Interviewer: The target is the J domain of mouse mitochondrial DnaJ homolog subfamily C member 30: ALYELLGVPSTATQAQIKAAYYRQSFLYHPDRNPGSAEAAERFTRVSEAYLVLGSTILRRKYDRGL

The starting binder is an antibody Fv with these heavy and light variable domains: VH: EVQLVESGGGLVQPGGSLRLSCAASGFTFSGYSMNWVRQAPGKGLEWVSYIFNRDGIPYYADSVKGRFTISRDNAKNSLYLQMNSLRAEDTAVYYCARSSGDGGSGGSGDGFEYWGQGTLVTVSS VL: DIVMTQSPLSLPVTPGEPASISCRSSQSLQLSEDKIYLDWYLQKPGQSPQLLIYLASNRASGVPDRFSGSGSGTDFTLKISRVEAEDVGVYYCMQGLFLYTFGQGTRLEIK

Predicted complex (target, then binder):
Amino acid sequence: ALYELLGVPSTATQAQIKAAYYRQSFLYHPDRNPGSAEAAERFTRVSEAYLVLGSTILRRKYDRGL
Amino acid sequence: EVQLVESGGGLVQPGGSLRLSCAASGFTFSGYSMNWVRQAPGKGLEWVSYIFNRDGIPYYADSVKGRFTISRDNAKNSLYLQMNSLRAEDTAVYYCARSSGDGGSGGSGDGFEYWGQGTLVTVSS
Amino acid sequence: DIVMTQSPLSLPVTPGEPASISCRSSQSLQLSEDKIYLDWYLQKPGQSPQLLIYLASNRASGVPDRFSGSGSGTDFTLKISRVEAEDVGVYYCMQGLFLYTFGQGTRLEIK
């Protein structure tokens, strides 16, 4: 689930979601994890989760499908 | 030879603004993430801001968030710190520091291997 | 926030003797066996800081082998096997797991 991937509850505010995205991005950024396929995959999944949850419109659609 | 040279410090009143610059040479600037670190007179080191080399995502210490903006111009080999709404507690020597990058790390991790000489910012009425 | 606590804050040492500086973090800095986000820096009087140790135990380029770092999890130590006059200054640990936080510094002095 996208919330679990970012490590936030489904009740998180947009600010908390953005903060969680920034935290996960820092930890798994390719610039800090050269040559790590695991970090690159995690970074991609975190970025994709934020594309949905960081948009109030897309987040609302996602939440309705839960 | 790696060199980092800060400039733009000076005396400014509370509420004022300053823009710091860091001129880089001796390495491929665009391959490295960059930092600002400050030190108040007689005090310890405080990290201020970080910017990734690849996508330019910036990070800030809570004490400066919303007031300071880090940026870089890879064509000019330059790092910047725009400081707005300055307060007395922002008085410090500001250092530019290079951390590791995707293409140039050499295994140093995130260590700040190279530092500039610092530029003094004094915020006083 | 990750808090970094150094001890001692002041360390007078007789030249030729060993010195040991402790650094403790409020949470683990270990992402894996090889990814321990703890650095040590030295700031000599009147100079910019310089990197001594990265990833807890690796000496930076040009750092004498009398300096060594160890530790994992939340507890870290910098050791100087025989202190020299040029080692005077303030030593800082720094975490780099999430953002960056320096310890308060340890002032090493010759007594």
């Amino acid at each position: 689930a996208l919330y679990e991937l970012l490590g936030v509850p489904s009740t998180a505010t947009q600010a908390q979601i953005k903060a969680a995205y920034y935290r996960q991005s820092f930890l798994y950024h390719p610039d800090r994890n050269p040559g790590s396929a695991e970090a690159a995959e995690r970074f991609t999944r975190v970025s994709e989760a934020y594309l949905v949850l960081g948009s109030t419109i897309l987040r609302r659609k996602y939440d309705r499908g839960l | 030879e790696v060199q980092l040279v800060e400039s733009g410090g000076g005396l400014v009143q509370p509420g004022g603004s300053l823009r710091l610059s860091c001129a880089a040479s001796g390495f491929t600037f665009s391959g490295y993430s960059m930092n600002w670190v400050r030190q108040a007179p007689g005090k310890g080191l405080e990290w201020v801001s970080y910017i990734f080399n690849r996508d330019g995502i910036p990070y800030y210490a809570d004490s400066v968030k919303g007031r300071f903006t880090i940026s870089r111009d890879n064509a000019k080999n330059s790092l910047y710190l725009q400081m707005n709404s300055l307060r007395a507690e922002d008085t410090a020597v500001y250092y530019c520091a290079r951390s590791s990058g995707d293409g140039g790390s050499g295994g140093s991790g995130d260590g700040f291997e190279y530092w500039g000489q610092g530029t003094l910012v004094t915020v006083s009425s | 926030d990750i808090v970094m606590t150094q001890s001692p804050l002041s360390l007078p040492v007789t030249p030729g003797e060993p010195a040991s500086i402790s650094c403790r973090s409020s949470q683990s800095l270990q992402l894996s066996e090889d990814k321990i986000y703890l650095d040590w820096y030295l700031q000599k009087p009147g100079q910019s800081p310089q990197l001594l140790i990265y990833l807890a135990s690796n000496r930076a380029s040009g750092v004498p082998d009398r300096f060594s770092g160890s530790g994992s999890g939340t507890d870290f130590t910098l050791k100087i096997s025989r202190v020299e006059a040029e080692d005077v200054g303030v030593y800082y640990c720094m975490q780099g797991l999430f953002l960056y936080t320096f310890g308060q510094g340890t002032r090493l002095e010759i007594k």

Where do they meet?

Designer: Every structure and outcome here is a prediction, not a measurement. Numbering runs sequentially along each chain, with no antibody scheme. Binder residues are marked heavy or light, and unmarked ones belong to the target.

The site is mostly helical. Target F26 is surrounded by heavy Y50, heavy F52 and heavy Y59 from CDR-H2, and light F98, light L99 and light Y100 from CDR-L3. Beside it lies a polar patch, where target H29 hydrogen-bonds to heavy D55, and target D31 and R32 form salt bridges with heavy R54 and heavy D110, respectively.

Interviewer: I need a binder at least as good as the start. Does heavy N53M/I57F clear that bar?

Designer: Yes, it is predicted to match it. In CDR-H2, heavy M53 keeps the hydrogen bond to D31, which involves backbone, and heavy F57 rests against Y22 as the isoleucine does. With nothing gained, the start remains the running best.

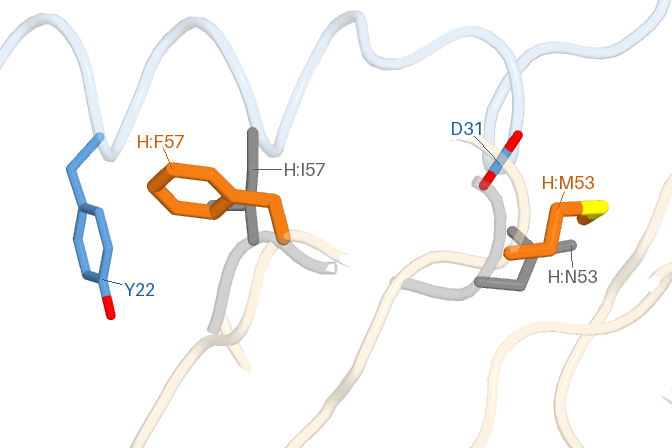
Heavy N53M/I57F beside target Y22 and D31, with old side chains gray, new ones orange and target residues blue. Dashes in these pictures mark polar contacts in a single prediction; the discussion ignores those that don't recur across predictions.

Interviewer: Is heavy Y59M with light L97D a poorer binder than the running best?

Designer: Yes, it is predicted to be far poorer. Heavy Y59 lies against Y22 and F26 and hydrogen-bonds to their backbone, while light L97 meets L27. Methionine lacks the hydroxyl, and aspartate puts charge beside a hydrophobic residue. Either could hurt, but the mutant cannot be placed reliably on the target.

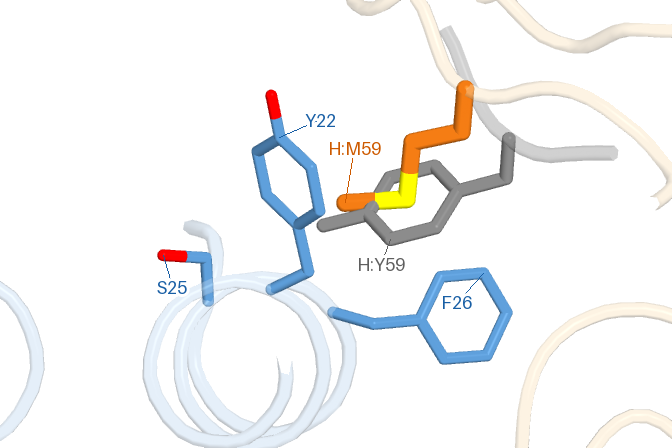
Heavy Y59M with target Y22, S25 and F26.

Interviewer: If we swap in heavy Y59H and light F98D, does the binder hold on any differently?

Designer: Yes, it loses much of its predicted hold. Histidine is shorter than tyrosine and may miss the target backbone, while light F98D removes a ring lying against R23 and F26. The new contacts are too uncertain to assign blame.

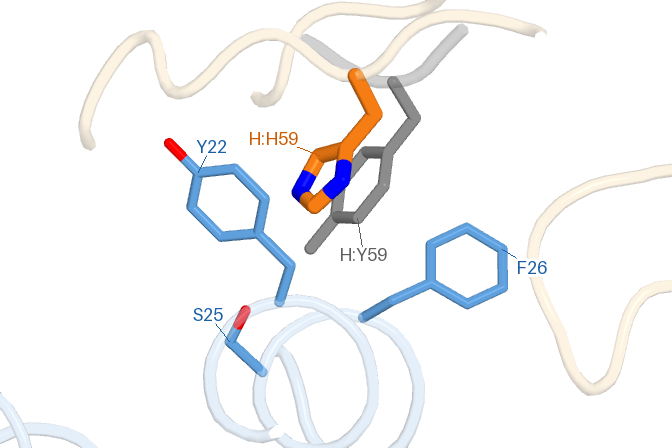
Heavy Y59H near target Y22, S25 and F26.

Interviewer: Does heavy Y59W with light G96N/F98L render the binder less effective?

Designer: Yes, far less effective in the prediction, with no dependable pose. Tryptophan is aromatic but bulkier and without the hydroxyl. Light G96 makes a backbone hydrogen bond to R32, where an added side chain might crowd. Light F98 also loses its ring, so no cause is isolated.

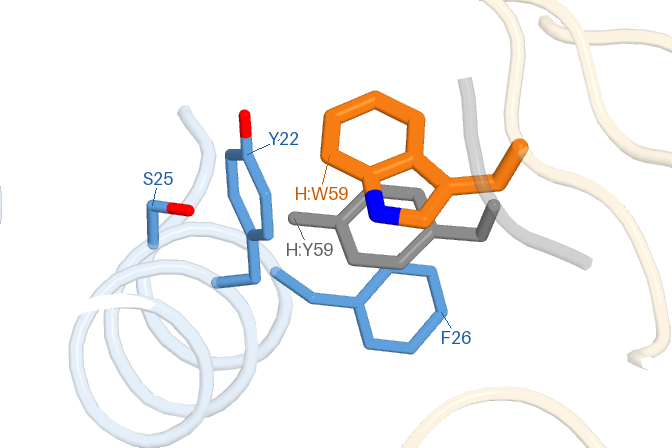
Heavy Y59W alongside target Y22, S25 and F26.

Interviewer: Does heavy N53D with light Y37M/F98W at least match the running best?

Designer: No, it is predicted to fall far short, and its placement is unclear. Heavy N53 touches D31, so aspartate there plausibly brings repulsion. The other mutations remove a CDR-L1 ring that grazes R32 and N33 and enlarge the ring beside R23 and F26.

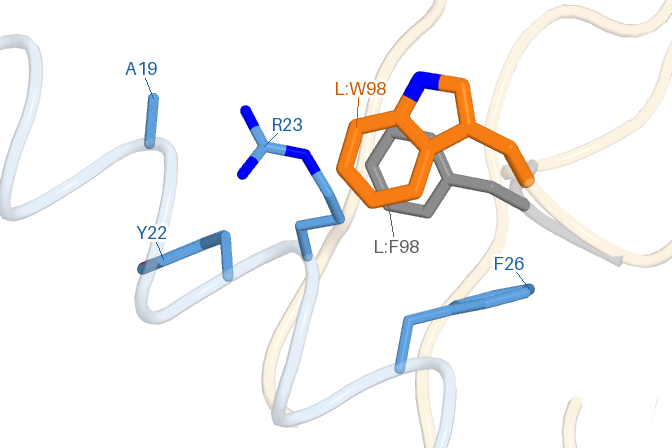
Light F98W, laid onto the earlier design's pose, with target A19, Y22, R23 and F26.

Interviewer: Is heavy P58F/Y59M with light Y37N a poorer binder?

Designer: Yes, poorer as modelled. Heavy P58 and light Y37 only brush the target, so losing the hydrogen bonds of heavy Y59 is the likelier cause. Replacing proline could also reshape the loop, and no trustworthy pose settles it.

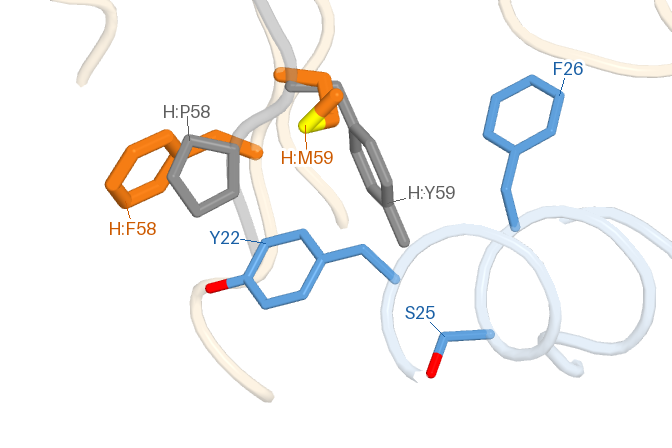
Heavy P58F/Y59M with target Y22, S25 and F26.

Interviewer: With heavy N53D and light L99G, does the hold change?

Designer: Yes, the computed hold weakens greatly. An acid again replaces a neighbor of D31, and glycine strips away a side chain that helps enclose F26. Both explanations are inferences, since the mutant's arrangement is unresolved.

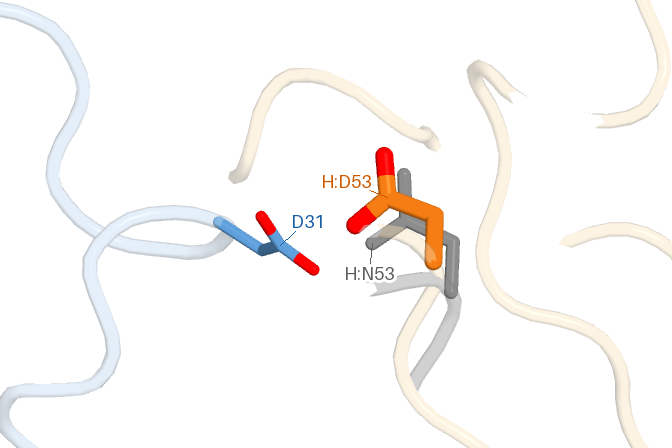
Heavy N53D beside target D31.

Interviewer: Does heavy I57M/G101S/D102S make the binder less effective?

Designer: No, it is predicted to be more effective, and becomes the running best. Heavy I57 meets only Y22, whereas the longer, flexible methionine reaches Y21, Y22 and S25. In CDR-H3, heavy D102 holds a negative charge close to D31, and serine makes a neutral contact instead. Heavy G101S gives up a faint touch on D31. Broader packing and relief of repulsion may both contribute.

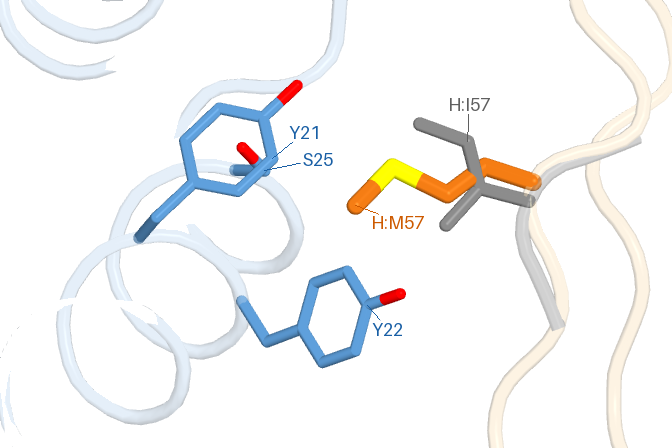
Heavy I57M with target Y21, Y22 and S25.

Interviewer: Does heavy G104S/G106R with light F98D clear that new bar?

Designer: No, its predicted binding falls short. Heavy S104 skims P34 as the glycine does, and heavy position 106 has no lasting contact either way. Light D98 only grazes R23 and F26, and light L97 loses its backbone hydrogen bond to R32. These contacts do not establish which mutation matters.

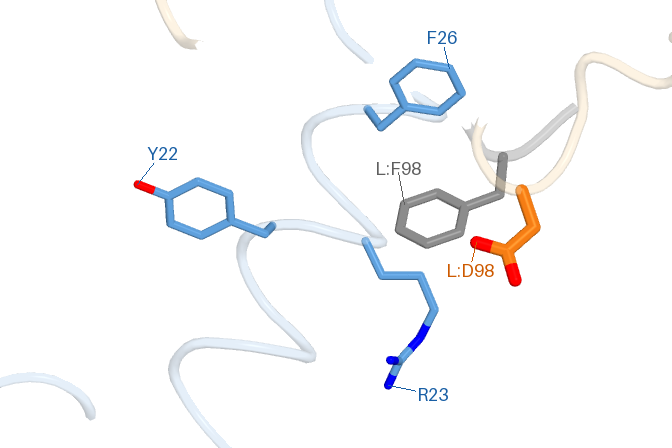
Light F98D near target Y22, R23 and F26.

Interviewer: Is heavy S33A with light L97Y/L99D poorer than the running best?

Designer: Yes, it is expected to bind less well. Light Y97 still meets L27 but lacks the bond to R32, and light D99 hardly reaches F26, whose ring probably makes a poor neighbor for a charge. In CDR-H1, heavy S33A loses a slight contact with D31. Heavy D110 also stops nestling against R32.

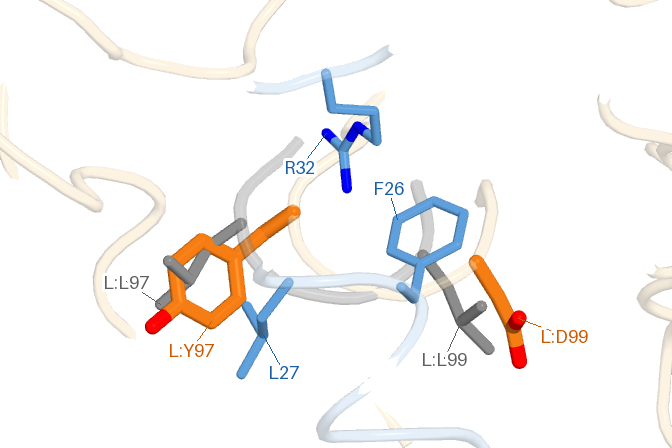
Light L97Y/L99D with target F26, L27 and R32.

Interviewer: If we swap in heavy S33T/D55W/G104R, does it hold on differently?

Designer: Yes, it loses hold in the prediction. Heavy W55 spreads over H29, P30 and F43, and light F98 gains Y22, but the aspartate's hydrogen bond to H29 disappears. That bond may be worth more than the added surface. Heavy T33 still skims D31, while heavy R104 loses touch with P34.

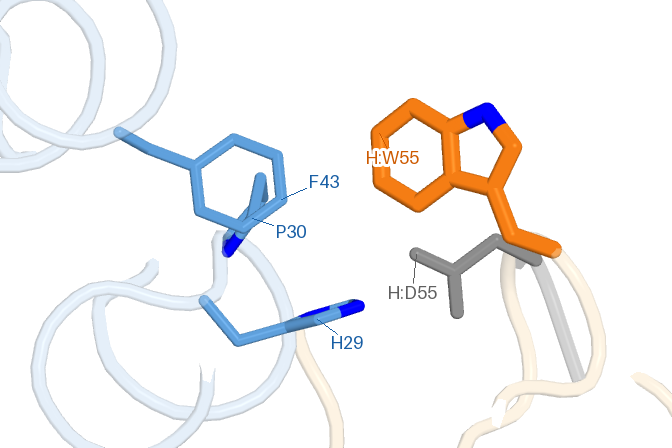
Heavy D55W beside target H29, P30 and F43.

Interviewer: Does heavy M57F/G104K with light Y100F render it less effective?

Designer: No, it is modelled as about equally effective, so the running best stands. Heavy F57 keeps Y22 but gives up Y21 and S25, heavy K104 finds no stable partner, and light F98 picks up Y22. Light F100 still meets F26, suggesting that the hydroxyl there is dispensable.

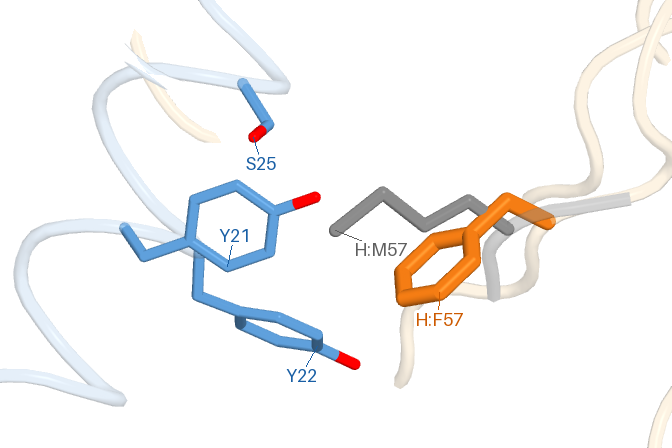
Heavy M57F with target Y21, Y22 and S25.

Interviewer: Is heavy F52I/Y59V at least as good as the running best?

Designer: No, predicted binding is far worse, with no credible placement. Heavy F52 spans F26, H29, D31 and R32, and heavy Y59 covers Y22 and F26. Short, branched side chains probably cannot fill the space of these rings, and valine cannot replace the hydroxyl.

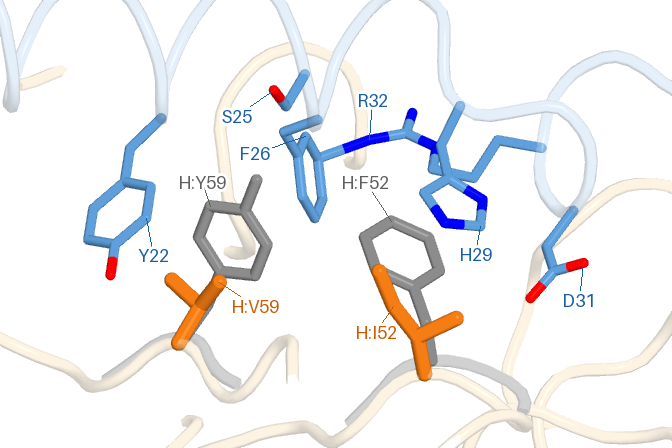
Heavy F52I/Y59V, laid onto the earlier design's pose, with target Y22, S25, F26, H29, D31 and R32.

Interviewer: Is heavy Y50K/Y59E with light L97H a poorer binder?

Designer: Yes, far poorer by prediction. The tyrosines at both heavy positions, which flank F26, become charged, and the leucine against L27 becomes more polar. The resulting geometry is uncertain, but this chemistry seems ill suited to a hydrophobic patch.

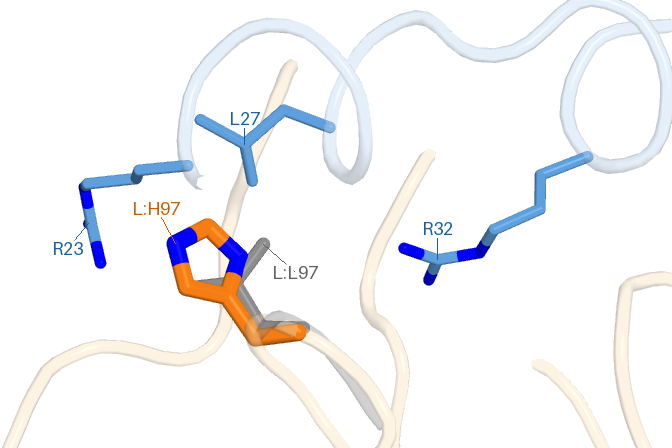
Light L97H near target R23, L27 and R32.

Interviewer: Does swapping in heavy N53S/P58T/G104S change the hold?

Designer: Yes, it is predicted to hold on better, and becomes the running best. Heavy S53 keeps the backbone hydrogen bond to D31 and adds another, while heavy S33 now bonds to D31 too. Heavy T58 brushes Y22, and heavy S104 leaves P34. Heavy R54 loses its backbone bond to D31, and heavy D55 sits less snugly against H29. Small hydroxyls around the target's carboxylate may explain the gain, though no mutation is isolated.

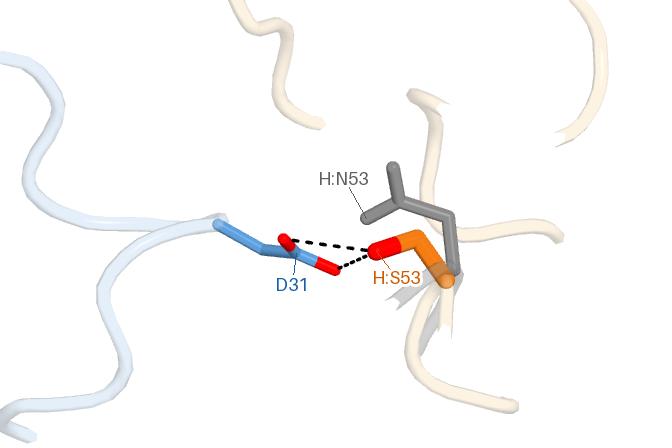
Heavy N53S beside target D31.

Interviewer: Does heavy Y59M with light L99I make that design less effective?

Designer: Yes, less effective as computed. Heavy M59 still lies against Y22 and F26 but makes no hydrogen bonds to their backbone, suggesting that packing alone is insufficient there. Light I99 also draws back from F26, and light L97 loses its bond to R32.

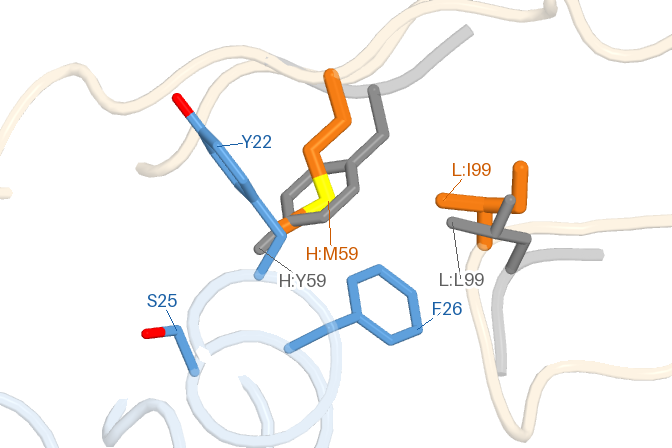
Heavy Y59M and light L99I with target Y22, S25 and F26.

Interviewer: Does heavy D55L with light Y37H/F98E clear the bar?

Designer: No, it is predicted to fall short. Heavy L55 trades the H29 hydrogen bond for contact with F43, again hinting that the polar partner matters. Light H37 only grazes R32, light E98 only grazes F26, and light L97 loses its R32 bond. Heavy Y50 gains contact with R32, and light K35 bonds to N33 and the R32 backbone, apparently without compensating.

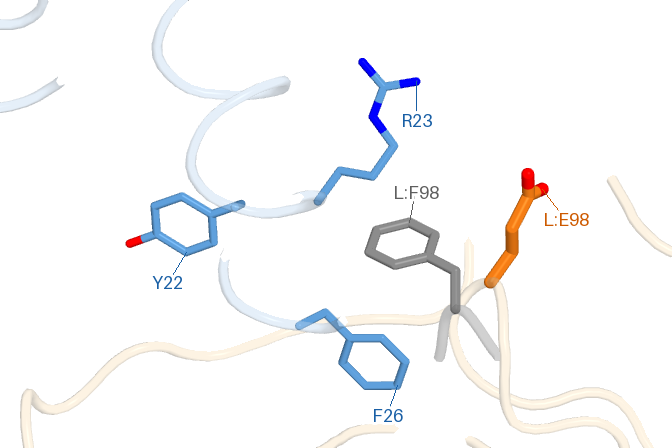
Light F98E near target Y22, R23 and F26.

Interviewer: Is light F98D/L99V a poorer binder than the running best?

Designer: No, it is predicted to bind better, and is carried forward. The contacts do not explain why. Both new side chains merely skim F26, and the R23 contact goes. Heavy F52 loses its packing with F26 and R32, and light L97 its bond to R32. Light F98D also appears in losing mutants, so its effect may depend on the accompanying mutations.

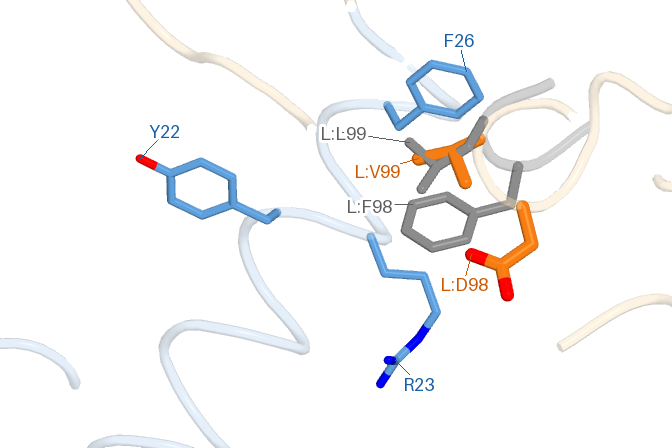
Light F98D/L99V with target Y22, R23 and F26.

Interviewer: Which design is best overall?

Designer: That one, carrying heavy N53S/I57M/P58T/G101S/D102S/G104S and light F98D/L99V. It is predicted to bind far better than the start, with moderate confidence in its interface. Its sequence is: VH: EVQLVESGGGLVQPGGSLRLSCAASGFTFSGYSMNWVRQAPGKGLEWVSYIFSRDGMTYYADSVKGRFTISRDNAKNSLYLQMNSLRAEDTAVYYCARSSSSGSSGGSGDGFEYWGQGTLVTVSS VL: DIVMTQSPLSLPVTPGEPASISCRSSQSLQLSEDKIYLDWYLQKPGQSPQLLIYLASNRASGVPDRFSGSGSGTDFTLKISRVEAEDVGVYYCMQGLDVYTFGQGTRLEIK

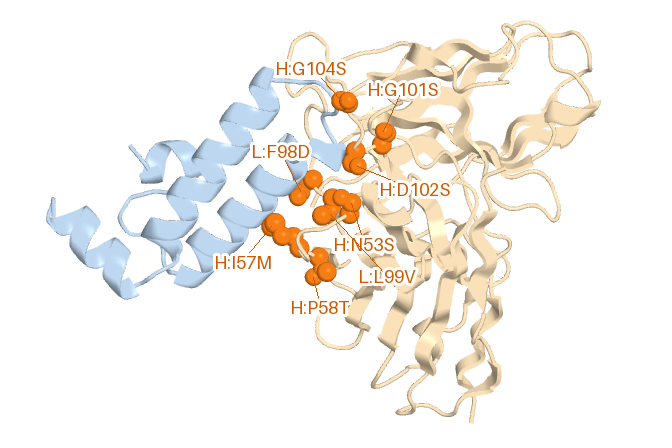
The final complex, with the target pale blue, the binder pale orange and side chains that differ from the start as orange spheres.

Interviewer: What does this target want from a binder?

Designer: The predictions favor aromatic rings around F26, supplied by heavy Y50, light Y100 and especially heavy Y59, which also bonds to the target backbone. Every mutant replacing heavy Y59 fares worse, although each carries other mutations too. Hydrophobic side chains extend the contact, with heavy M57 across Y21, Y22 and S25, light L97 at L27 and light L31 at Y28. Light positions 98 and 99 need not stay bulky, but the combination seems to matter.

At the polar patch, they favor serines at heavy positions 33 and 53 bonding to D31, with heavy F52 covering H29 and D31 and heavy D55 bonding to H29. Target R32 takes a salt bridge from heavy D110, a backbone bond from light G96 and the ring of light Y37. The predictions argue against acids close to D31, charges in place of the heavy tyrosines around F26, and trading the H29 hydrogen bond for hydrophobic bulk.